Biochemist: The target is a small auxin up regulated protein from Fabaceae: MEEGGSRRGYVPVLVGTRKEDVEKIWVTIKAIQHLTIVELLEQSAKEYGYQNGVLKITCDADKFKTILHNISRK

The starting antibody Fv, numbered sequentially along each chain, is: VH: EVQLVESGGGLVQPGGSLRLSCAASGFNVRTEAVTWVRQAPGKGLEWIGYIFLGDIVIYYASWAKSRSTISRDTSKNTVYLQMGSLRAEDMAVYYCARQLMDGDPYMDAWGQGTTVTVSS VL: AIRMTQSPSSFSASTGDRVTITCQASESIGKDLSWYQQKPGKAPKLLIYYADKLQSGVPSRFSGSGSGTDFTLTISSLQPEDFATYYCAQHGGILYSPAVFGGGTKVEIK

Modelled complex:
């Protein structure tokens, strides 16, 4: 019963440059703590504010996936 | 070596406020979680709240939410706890701890605590 | 919210005794449970995380077990430095979950 909202060890992040282009991407707890990702979260919060309980990154989803891939190789 | 040092405790008046500092070394408060826990005299440990992912994630115990603020200053690698509307039951030793978020959370390093006394 | 019940609240033991402390969650928490030791006038110290994993630098006489709702901390042969209060804690395992401590178990010298 983990469908629909949570995965242990992961957090959902909404990623996109436009409201209609937002994609939910599951990011590991380890990866979300990486400085590169924290900087993206901080930048998005400065631009749009955060509602508690929602993590958002204002970034192209494919670019974000590339960033995640590069972080996980290390 | 990871270290946390709390400061800012002391004597406060009922209805007053406190501002505690948690100076961290050996890790970066910008990326790692810091939690606040208190312990009233002769009582157990009580979780207050934590800050994580810079200040994007801040979460409080329900009893603390309406009168507490956790914040940070990354240039000083320091986390703060502010609490208002103090009462006798807020008399406690206040601890900060690094909360590891590697899978399930746990608190692997603790400060020595700072004591808050609430006078009549 | 999840409640954590520790038992016993206190007891007396002698050096060399096998000591067992239990912690019960009001609903299943998987293995999301940690154990802390606190000596008088000192900060808590992590002993066990993820129910059964020993923290670095903690003596091997300490062990944890359990999953779901029932958890146990065991000290196989009590040493003089082990007289302290022990707390279990649960953290929910995700970003927006409260941490909840048990009420503590004080181990006193007999």
């Amino acid at each position: 019963m983990e469908e629909g909202g949570s995965r242990r060890g992961y957090v959902p992040v909404l990623v996109g440059t436009r409201k209609e282009d937002v994609e939910k991407i599951w990011v590991t707890i380890k990866a979300i703590q990486h400085l590169t990702i924290v900087e993206l979260l901080e930048q998005s919060a400065k631009e749009y504010g955060y509602q508690n309980g929602v993590l958002k990154i204002t970034c192209d989803a494919d670019k974000f996936k590339t960033i995640l891939h590069n972080i996980s190789r290390k | 070596e990871v270290q946390l040092v709390e400061s800012g405790g002391g004597l406060v008046q009922p209805g007053g406020s406190l501002r505690l500092s948690c100076a961290a070394s050996g890790f970066n408060v910008r990326t790692e979680a810091v939690t606040w826990v208190r312990q009233a005299p002769g009582k157990g440990l009580e979780w207050i709240g934590y800050i994580f992912l810079g200040d994007i994630v801040i979460y409080y115990a329900s009893w603390a939410k309406s009168r507490s603020t956790i914040s940070r200053d990354t240039s000083k690698n320091t986390v703060y706890l502010q609490m208002g509307s103090l009462r006798a039951e807020d008399m406690a030793v206040y601890y900060c701890a690094r909360q590891l978020m590697d899978g399930d959370p746990y608190m692997d390093a603790w400060g020595q605590g700072t004591t808050v006394t609430v006078s009549s | 919210a999840i409640r954590m019940t520790q038992s016993p609240s206190s007891f007396s033991a002698s050096t060399g005794d096998r000591v067992t402390i239990t912690c019960q969650a009001s609903e299943s928490i998987g293995k999301d449970l940690s154990w802390y030791q606190q000596k008088p006038g000192k900060a808590p110290k992590l002993l066990i995380y993820y129910a059964d994993k020993l923290q670095s630098g903690v003596p091997s006489r300490f062990s944890g077990s359990g999953s779901g709702t029932d958890f146990t901390l065991t000290i196989s042969s009590l040493q003089p430095e082990d007289f302290a209060t022990y707390y279990c804690a649960q953290h929910g395992g995700i970003l927006y979950s409260p941490a909840v401590f048990g009420g503590g178990t004080k181990v006193e010298i007999k």

Structural biologist: Every structure and outcome here is predicted, and none rests on binding measurements.

Biochemist: The first design changes heavy-chain aspartate 102 to phenylalanine in CDR-H3 and light-chain leucine 95 to phenylalanine in CDR-L3. The aspartate grazes target Lys30 and Gln33; the leucine packs against target Val11. True or false: this is predicted to outperform the starting baseline.

Structural biologist: False, it falls far short. No reliable pose emerges, so contacts cannot explain why.

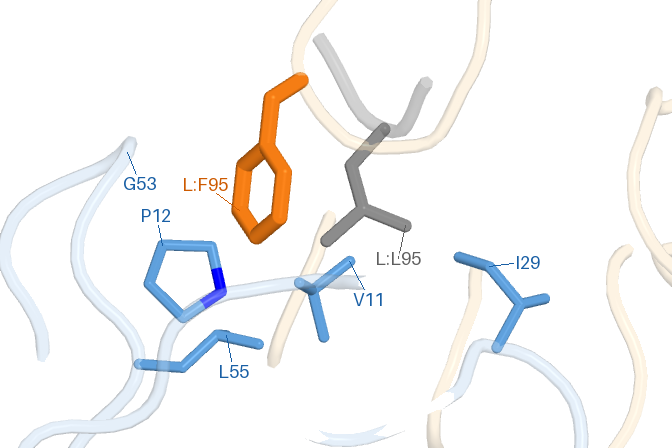
Light-chain leucine 95 to phenylalanine, overlaid on the earlier pose near target Val11, with old side chains gray, new ones orange and target residues blue. These views use one predicted model apiece and draw its polar contacts as dashes; the text follows the consensus of the predictions, so the two can differ.

Biochemist: Heavy-chain Met101 in CDR-H3 hydrogen-bonds through its backbone to target Gln33; light-chain Tyr50 in CDR-L2 brushes target Arg8. Do methionine 101 to glutamate and tyrosine 50 to glutamate give better predicted affinity?

Structural biologist: No, poorer. Heavy-chain Glu101 loses that bond and lies against target Ile29, perhaps an awkward neighbor for a charge. Light-chain Glu50 finds no lasting partner.

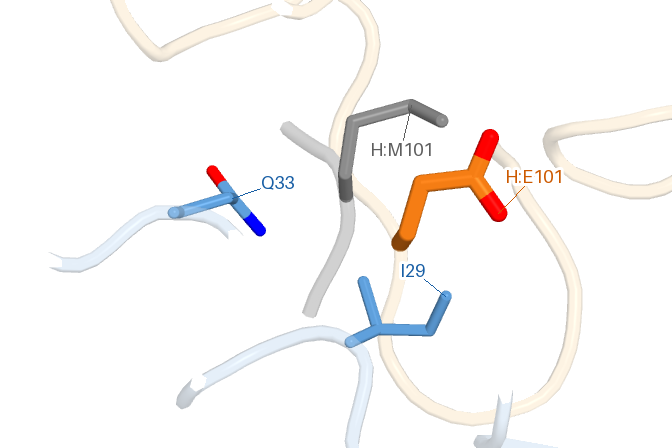
Heavy-chain methionine 101 to glutamate, with target Ile29 and Gln33.

Biochemist: Do heavy-chain methionine 101 to arginine and light-chain leucine 95 to isoleucine, at those Gln33 and Val11 contacts, help or hurt?

Structural biologist: They hurt predicted binding. Light-chain Ile95 keeps target Val11 and adds Ile29. Heavy-chain Arg101 only skims target Gln33; other backbone groups bond there instead, while heavy-chain Leu53 loses it. Position 101 may dislike charge, though neither substitution comes alone.

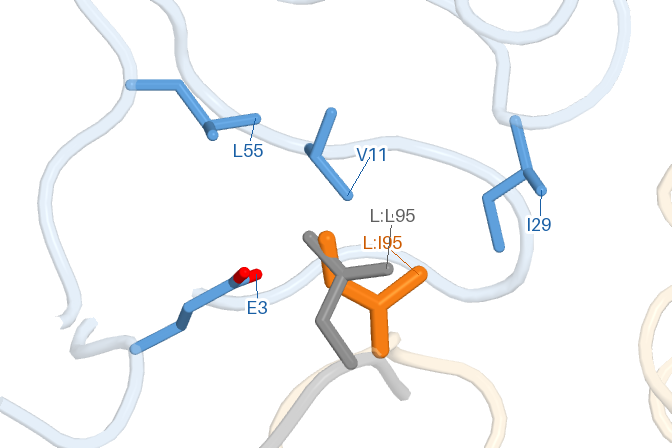
Light-chain leucine 95 to isoleucine, with target Val11, Ile29 and Leu55.

Biochemist: Heavy-chain Gly103 in CDR-H3 grazes target Ile29; light-chain Gly93 in CDR-L3 has no stable contact. What is the predicted impact of glycine 103 to aspartate with glycine 93 to leucine?

Structural biologist: Binding strength increases, making this the baseline. Light-chain Leu93 packs against target Arg8, Gly9 and Ile29, and bonds backbone to backbone with Gly9. Target Arg8 also gains a hydrogen bond from the heavy-chain Asp103 backbone and a salt bridge from light-chain Asp32. Together, the edits probably pin down this target loop.

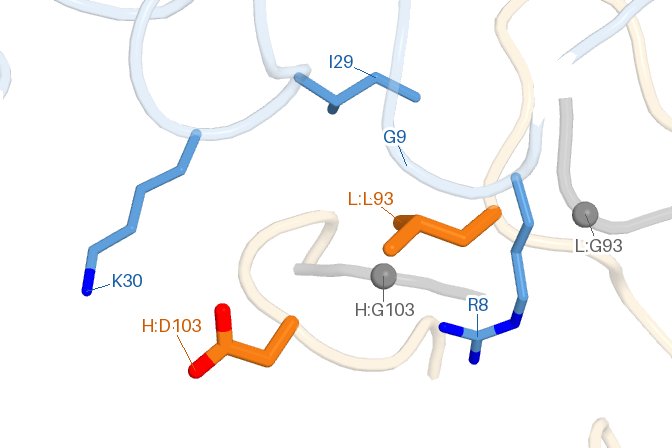
Light-chain glycine 93 to leucine and heavy-chain glycine 103 to aspartate, with target Arg8, Gly9 and Ile29.

Biochemist: In CDR-L3, light-chain Ile94 now touches target Ser6, and light-chain Leu95 touches target Val11 and Leu55. Do isoleucine 94 to tryptophan and leucine 95 to histidine impair predicted binding?

Structural biologist: Yes, severely. The tryptophan takes over target Val11, Ile29 and Leu55, while the histidine just brushes target Glu2. The backbone bonds to target Arg8 and Gly9 vanish, suggesting that the rearrangement loosens the grip on that loop.

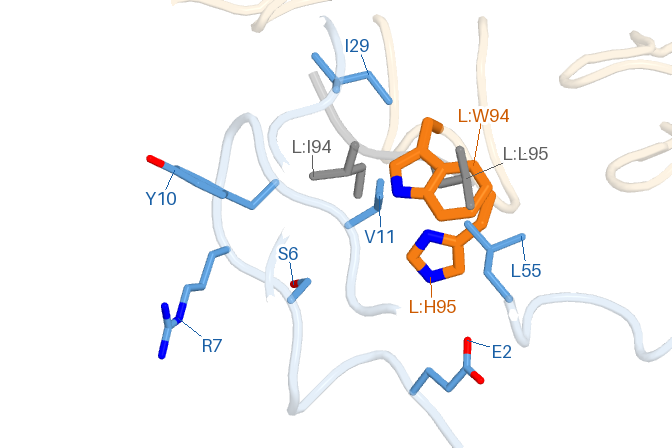
Light-chain isoleucine 94 to tryptophan and leucine 95 to histidine, with target Glu2, Ser6, Val11, Ile29 and Leu55.

Biochemist: Heavy-chain Val57 in CDR-H2 skims target Leu55; light-chain Asp32 in CDR-L1 pairs with target Arg8. True or false: valine 57 to tyrosine with aspartate 32 to threonine would beat the baseline.

Structural biologist: False, predicted binding is much weaker. The tyrosine packs against target Leu55, but neutral threonine cannot keep the salt bridge, and heavy-chain Asp103 also lets go of target Arg8. That loosening plausibly outweighs the added packing.

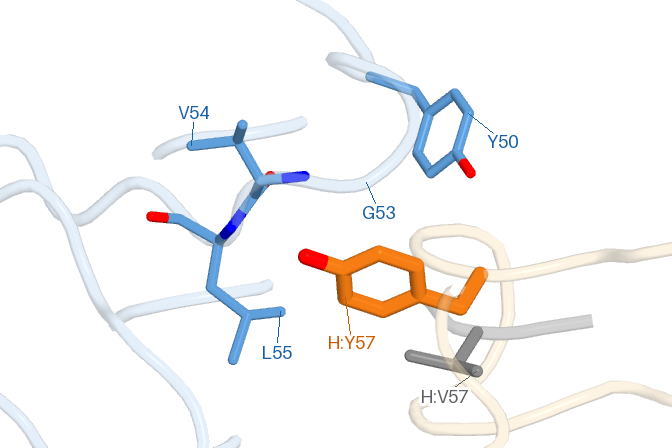
Heavy-chain valine 57 to tyrosine, with target Tyr50, Gly53 and Leu55.

Biochemist: Light-chain Leu93 holds target Arg8, Gly9 and Ile29. Light-chain Tyr96, also in CDR-L3, rests on target Gly53 and hydrogen-bonds to its backbone. Do leucine 93 to phenylalanine and tyrosine 96 to phenylalanine improve predicted affinity?

Structural biologist: No, it is poorer. Both rings keep the packing, but light-chain Phe96 has no hydroxyl and loses the hydrogen bond. That is the likelier cause, although neither edit is isolated.

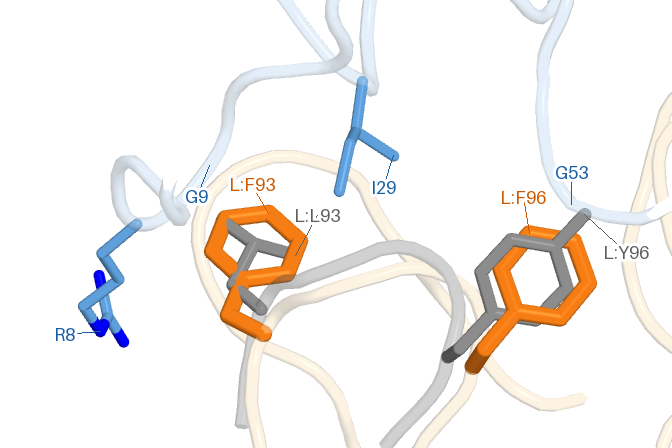
Light-chain leucine 93 and tyrosine 96, each to phenylalanine, with target Arg8, Gly9, Ile29 and Gly53.

Biochemist: Heavy-chain Asp104 in CDR-H3 forms a salt bridge with target Arg8. Does aspartate 104 to alanine help or hurt, combined with light-chain tyrosine 96 to glycine at the Gly53 contact?

Structural biologist: It hurts, in the prediction. Neither new residue holds the target, and the pose shifts, probably because both a charge pair and a ring are gone.

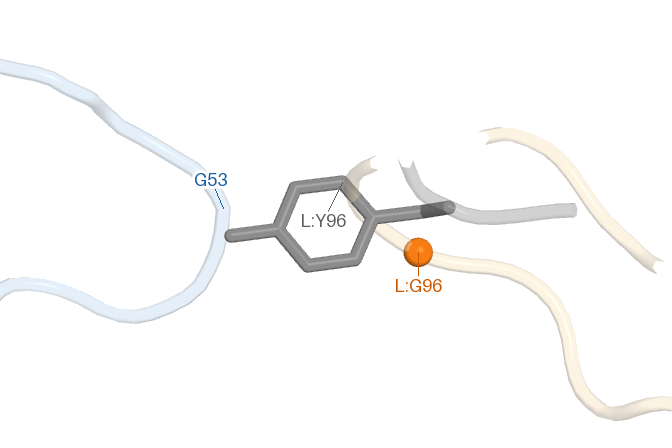
Light-chain tyrosine 96 to glycine, with target Gly53.

Biochemist: Heavy-chain Pro105 in CDR-H3 brushes target Arg8; light-chain Ile94 touches target Ser6. How do proline 105 to alanine and isoleucine 94 to tyrosine affect binding strength?

Structural biologist: It is predicted to increase, and both edits join the baseline. The tyrosine spreads across target Ser6, Arg7 and Arg8, while the alanine makes no steady contact. Broader packing may offset the loss of the heavy-chain Asp104 salt bridge, though removing proline could matter too.

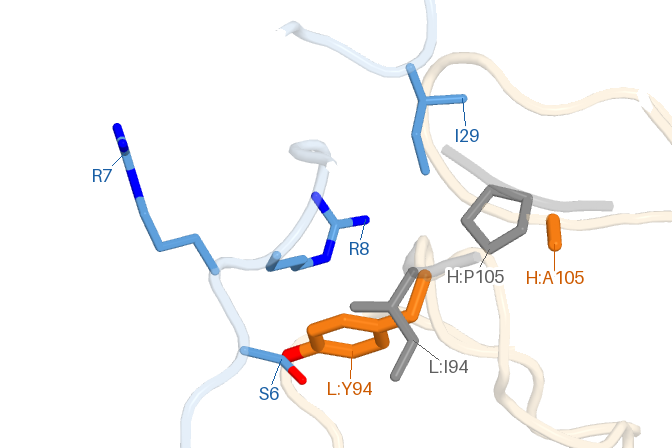
Light-chain isoleucine 94 to tyrosine and heavy-chain proline 105 to alanine, with target Ser6, Arg7 and Arg8.

Biochemist: Heavy-chain Gly54 in CDR-H2 has no consistent partner. Does glycine 54 to serine impair binding?

Structural biologist: No, it improves predicted binding and becomes the baseline. Serine packs against and hydrogen-bonds to Glu42 on a target helix; a small hydroxyl probably suits that carboxylate. Heavy-chain Leu53 also reaches target Leu41, and the heavy-chain Asp104 salt bridge returns.

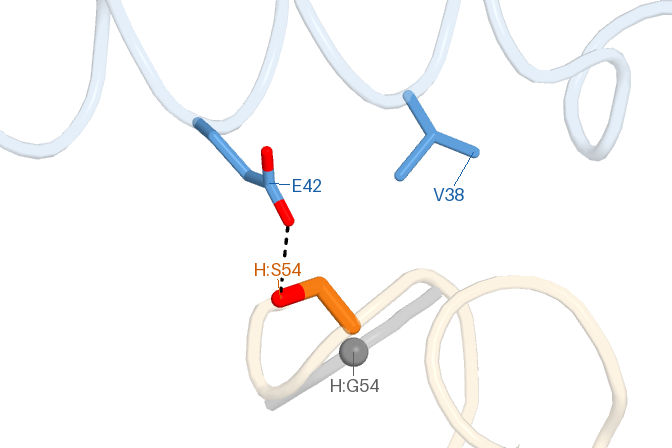
Heavy-chain glycine 54 to serine, with target Val38 and Glu42.

Biochemist: Heavy-chain Phe52 in CDR-H2 contacts target Ile29 and Gln33; light-chain Leu95 contacts target Val11, Ile29 and Leu55. True or false: phenylalanine 52 to leucine with leucine 95 to arginine would outperform the baseline.

Structural biologist: False, it is predicted to do far worse, with no dependable pose. Placing a charge against that hydrophobic patch could be costly, but no contacts confirm it.

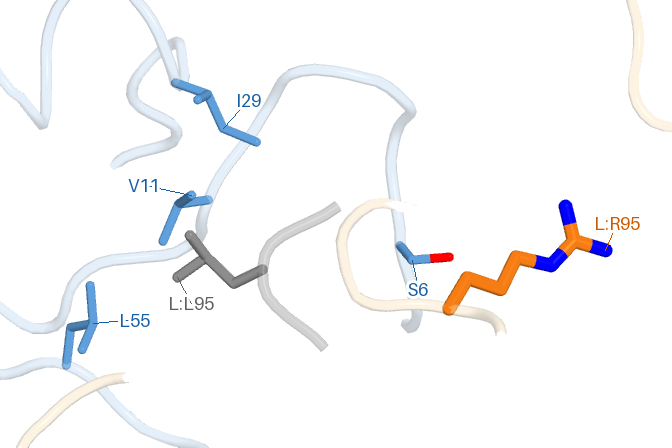
Light-chain leucine 95 to arginine, overlaid on the earlier pose near target Val11, Ile29 and Leu55.

Biochemist: Heavy-chain Ser54 bonds to target Glu42; light-chain Tyr94 covers target Ser6 through Arg8. Do serine 54 to threonine and tyrosine 94 to aspartate give better predicted affinity?

Structural biologist: No, poorer. Threonine touches target Glu42 without the hydrogen bond, and heavy-chain framework Arg72 loses its salt bridge there. The aspartate merely grazes target Ile29. Its charge apparently cannot replace ring packing, even near arginines, though either edit may be responsible.

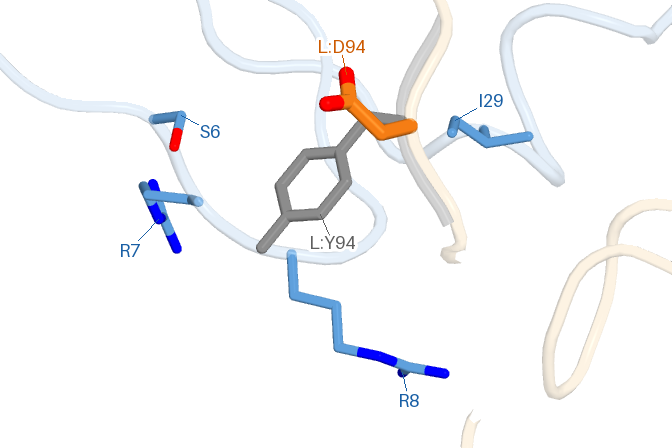
Light-chain tyrosine 94 to aspartate, with target Ser6, Arg7, Arg8 and Ile29.

Biochemist: Does light-chain tyrosine 96 to alanine alone, at the target Gly53 contact, help or hurt?

Structural biologist: It hurts predicted binding. Alanine loses both packing and hydrogen bond, and heavy-chain Ile56 leaves target Tyr50. With the phenylalanine and glycine designs, this suggests that both ring and hydroxyl are useful against the exposed backbone.

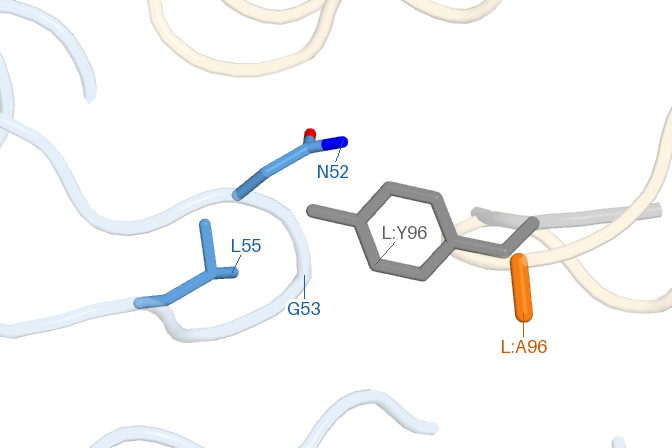
Light-chain tyrosine 96 to alanine, with target Asn52, Gly53 and Leu55.

Biochemist: Heavy-chain Leu53 in CDR-H2 packs against target Ile32, Gln33 and Leu41; heavy-chain Asp103 bonds through its backbone to target Arg8. What is the impact of leucine 53 to valine with aspartate 103 to tyrosine?

Structural biologist: Predicted binding strength decreases. Valine keeps only target Ile32, probably being too short. The tyrosine retains the backbone bond, but neighboring heavy-chain Asp104 loses its salt bridge, so either edit could contribute.

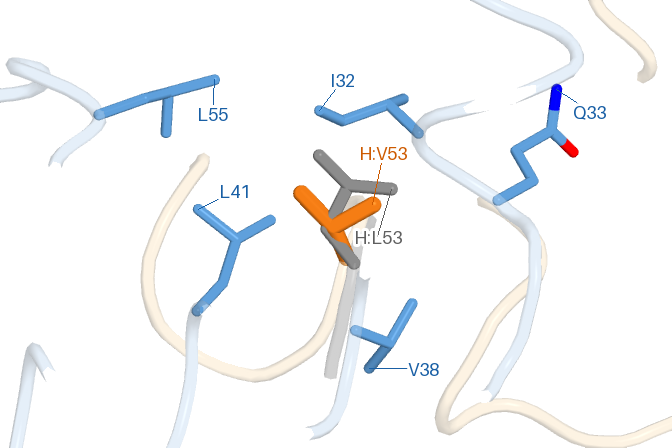
Heavy-chain leucine 53 to valine, with target Ile32, Gln33 and Leu41.

Biochemist: At that same Arg8 contact, does heavy-chain aspartate 103 to glutamate impair binding?

Structural biologist: No, predicted binding is left intact, and the baseline stays. The bond persists, presumably because it comes from the backbone, whatever the side chain's length.

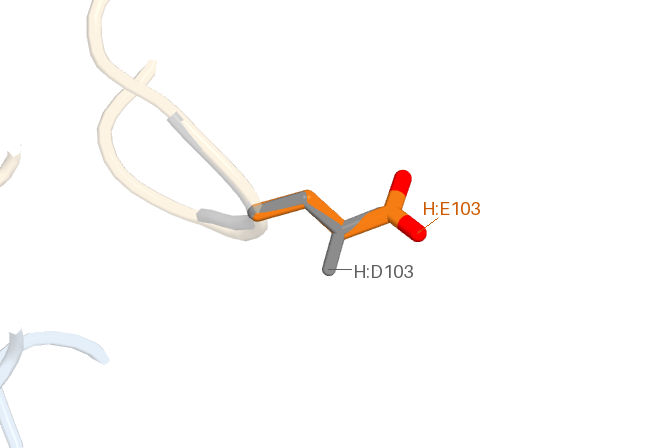
Heavy-chain aspartate 103 to glutamate, with no target residue close enough to draw.

Biochemist: Heavy-chain Arg30 in CDR-H1 packs against target Leu35 and forms salt bridges with target Glu39 and Glu42. True or false: arginine 30 to lysine would outperform the baseline.

Structural biologist: False, they are predicted to tie, so arginine stays. Lysine keeps these contacts, suggesting that either long, positive side chain serves.

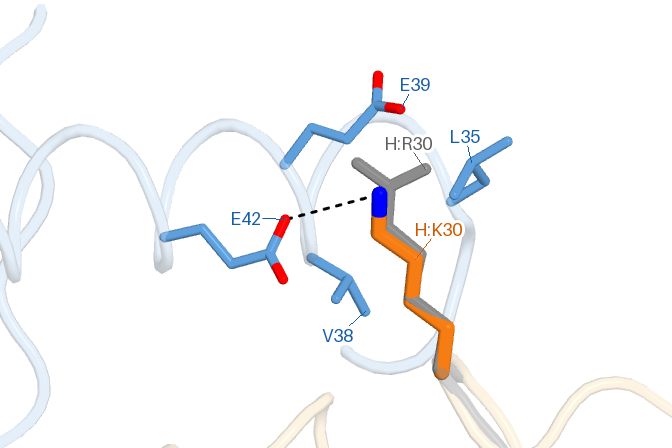
Heavy-chain arginine 30 to lysine, with target Leu35, Glu39 and Glu42.

Biochemist: Light-chain Tyr50 only brushes target Arg8. Does tyrosine 50 to serine give better predicted affinity?

Structural biologist: No, about equal, and the baseline stands. Serine makes no lasting contact, so the ring probably contributes little.

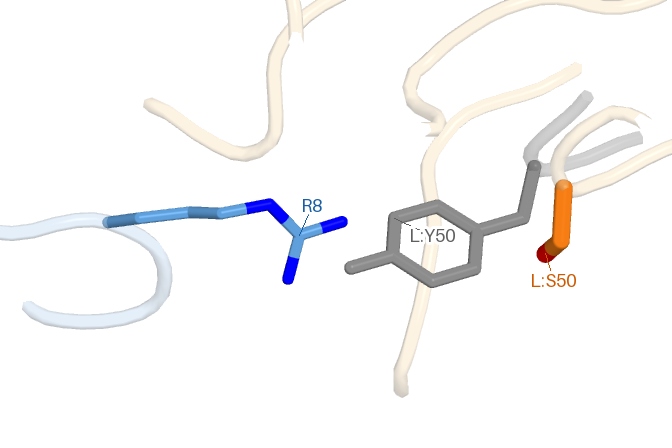
Light-chain tyrosine 50 to serine, with target Arg8.

Biochemist: Which design is best overall?

Structural biologist: The one carrying heavy-chain Ser54, Asp103 and Ala105 with light-chain Leu93 and Tyr94. It has a confidently modelled interface and far better predicted binding than the start: VH: EVQLVESGGGLVQPGGSLRLSCAASGFNVRTEAVTWVRQAPGKGLEWIGYIFLSDIVIYYASWAKSRSTISRDTSKNTVYLQMGSLRAEDMAVYYCARQLMDDDAYMDAWGQGTTVTVSS VL: AIRMTQSPSSFSASTGDRVTITCQASESIGKDLSWYQQKPGKAPKLLIYYADKLQSGVPSRFSGSGSGTDFTLTISSLQPEDFATYYCAQHGLYLYSPAVFGGGTKVEIK

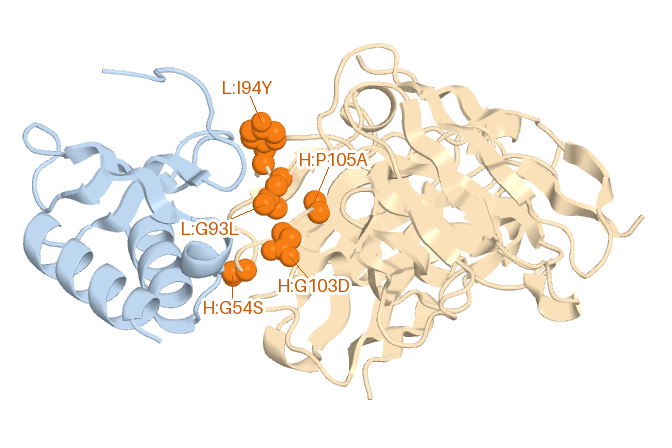
The final complex, with the target pale blue, the binder pale orange and side chains that differ from the start as orange spheres.

Biochemist: What does this target want from a binder?

Structural biologist: The predictions favor enclosing its Ser6 to Gly9 loop, with light-chain Leu93 and Tyr94 for packing, light-chain Asp32 and heavy-chain Asp104 for charge pairing with target Arg8, and a backbone bond from heavy-chain Asp103 or Glu103.

Along the target's helices, they favor hydrophobic heavy-chain Phe52, Leu53, Ile56 and Met101 against Ile29, Ile32, Gln33 and Leu41, and heavy-chain Thr31 against Leu35 and Val38. Acidic target Glu39 and Glu42 suit arginine or lysine at heavy-chain 30, with heavy-chain Ser54 and Arg72 also holding Glu42. Light-chain Leu95 suits the target's Val11, Ile29 and Leu55 patch, and light-chain Tyr96 suits the Gly53 backbone.

They disfavor losing that tyrosine. Less certainly, since the edits come in pairs, they disfavor rings or charge at light-chain 95, charge at heavy-chain 101, shortening heavy-chain Leu53 and removing the acidic partners of target Arg8.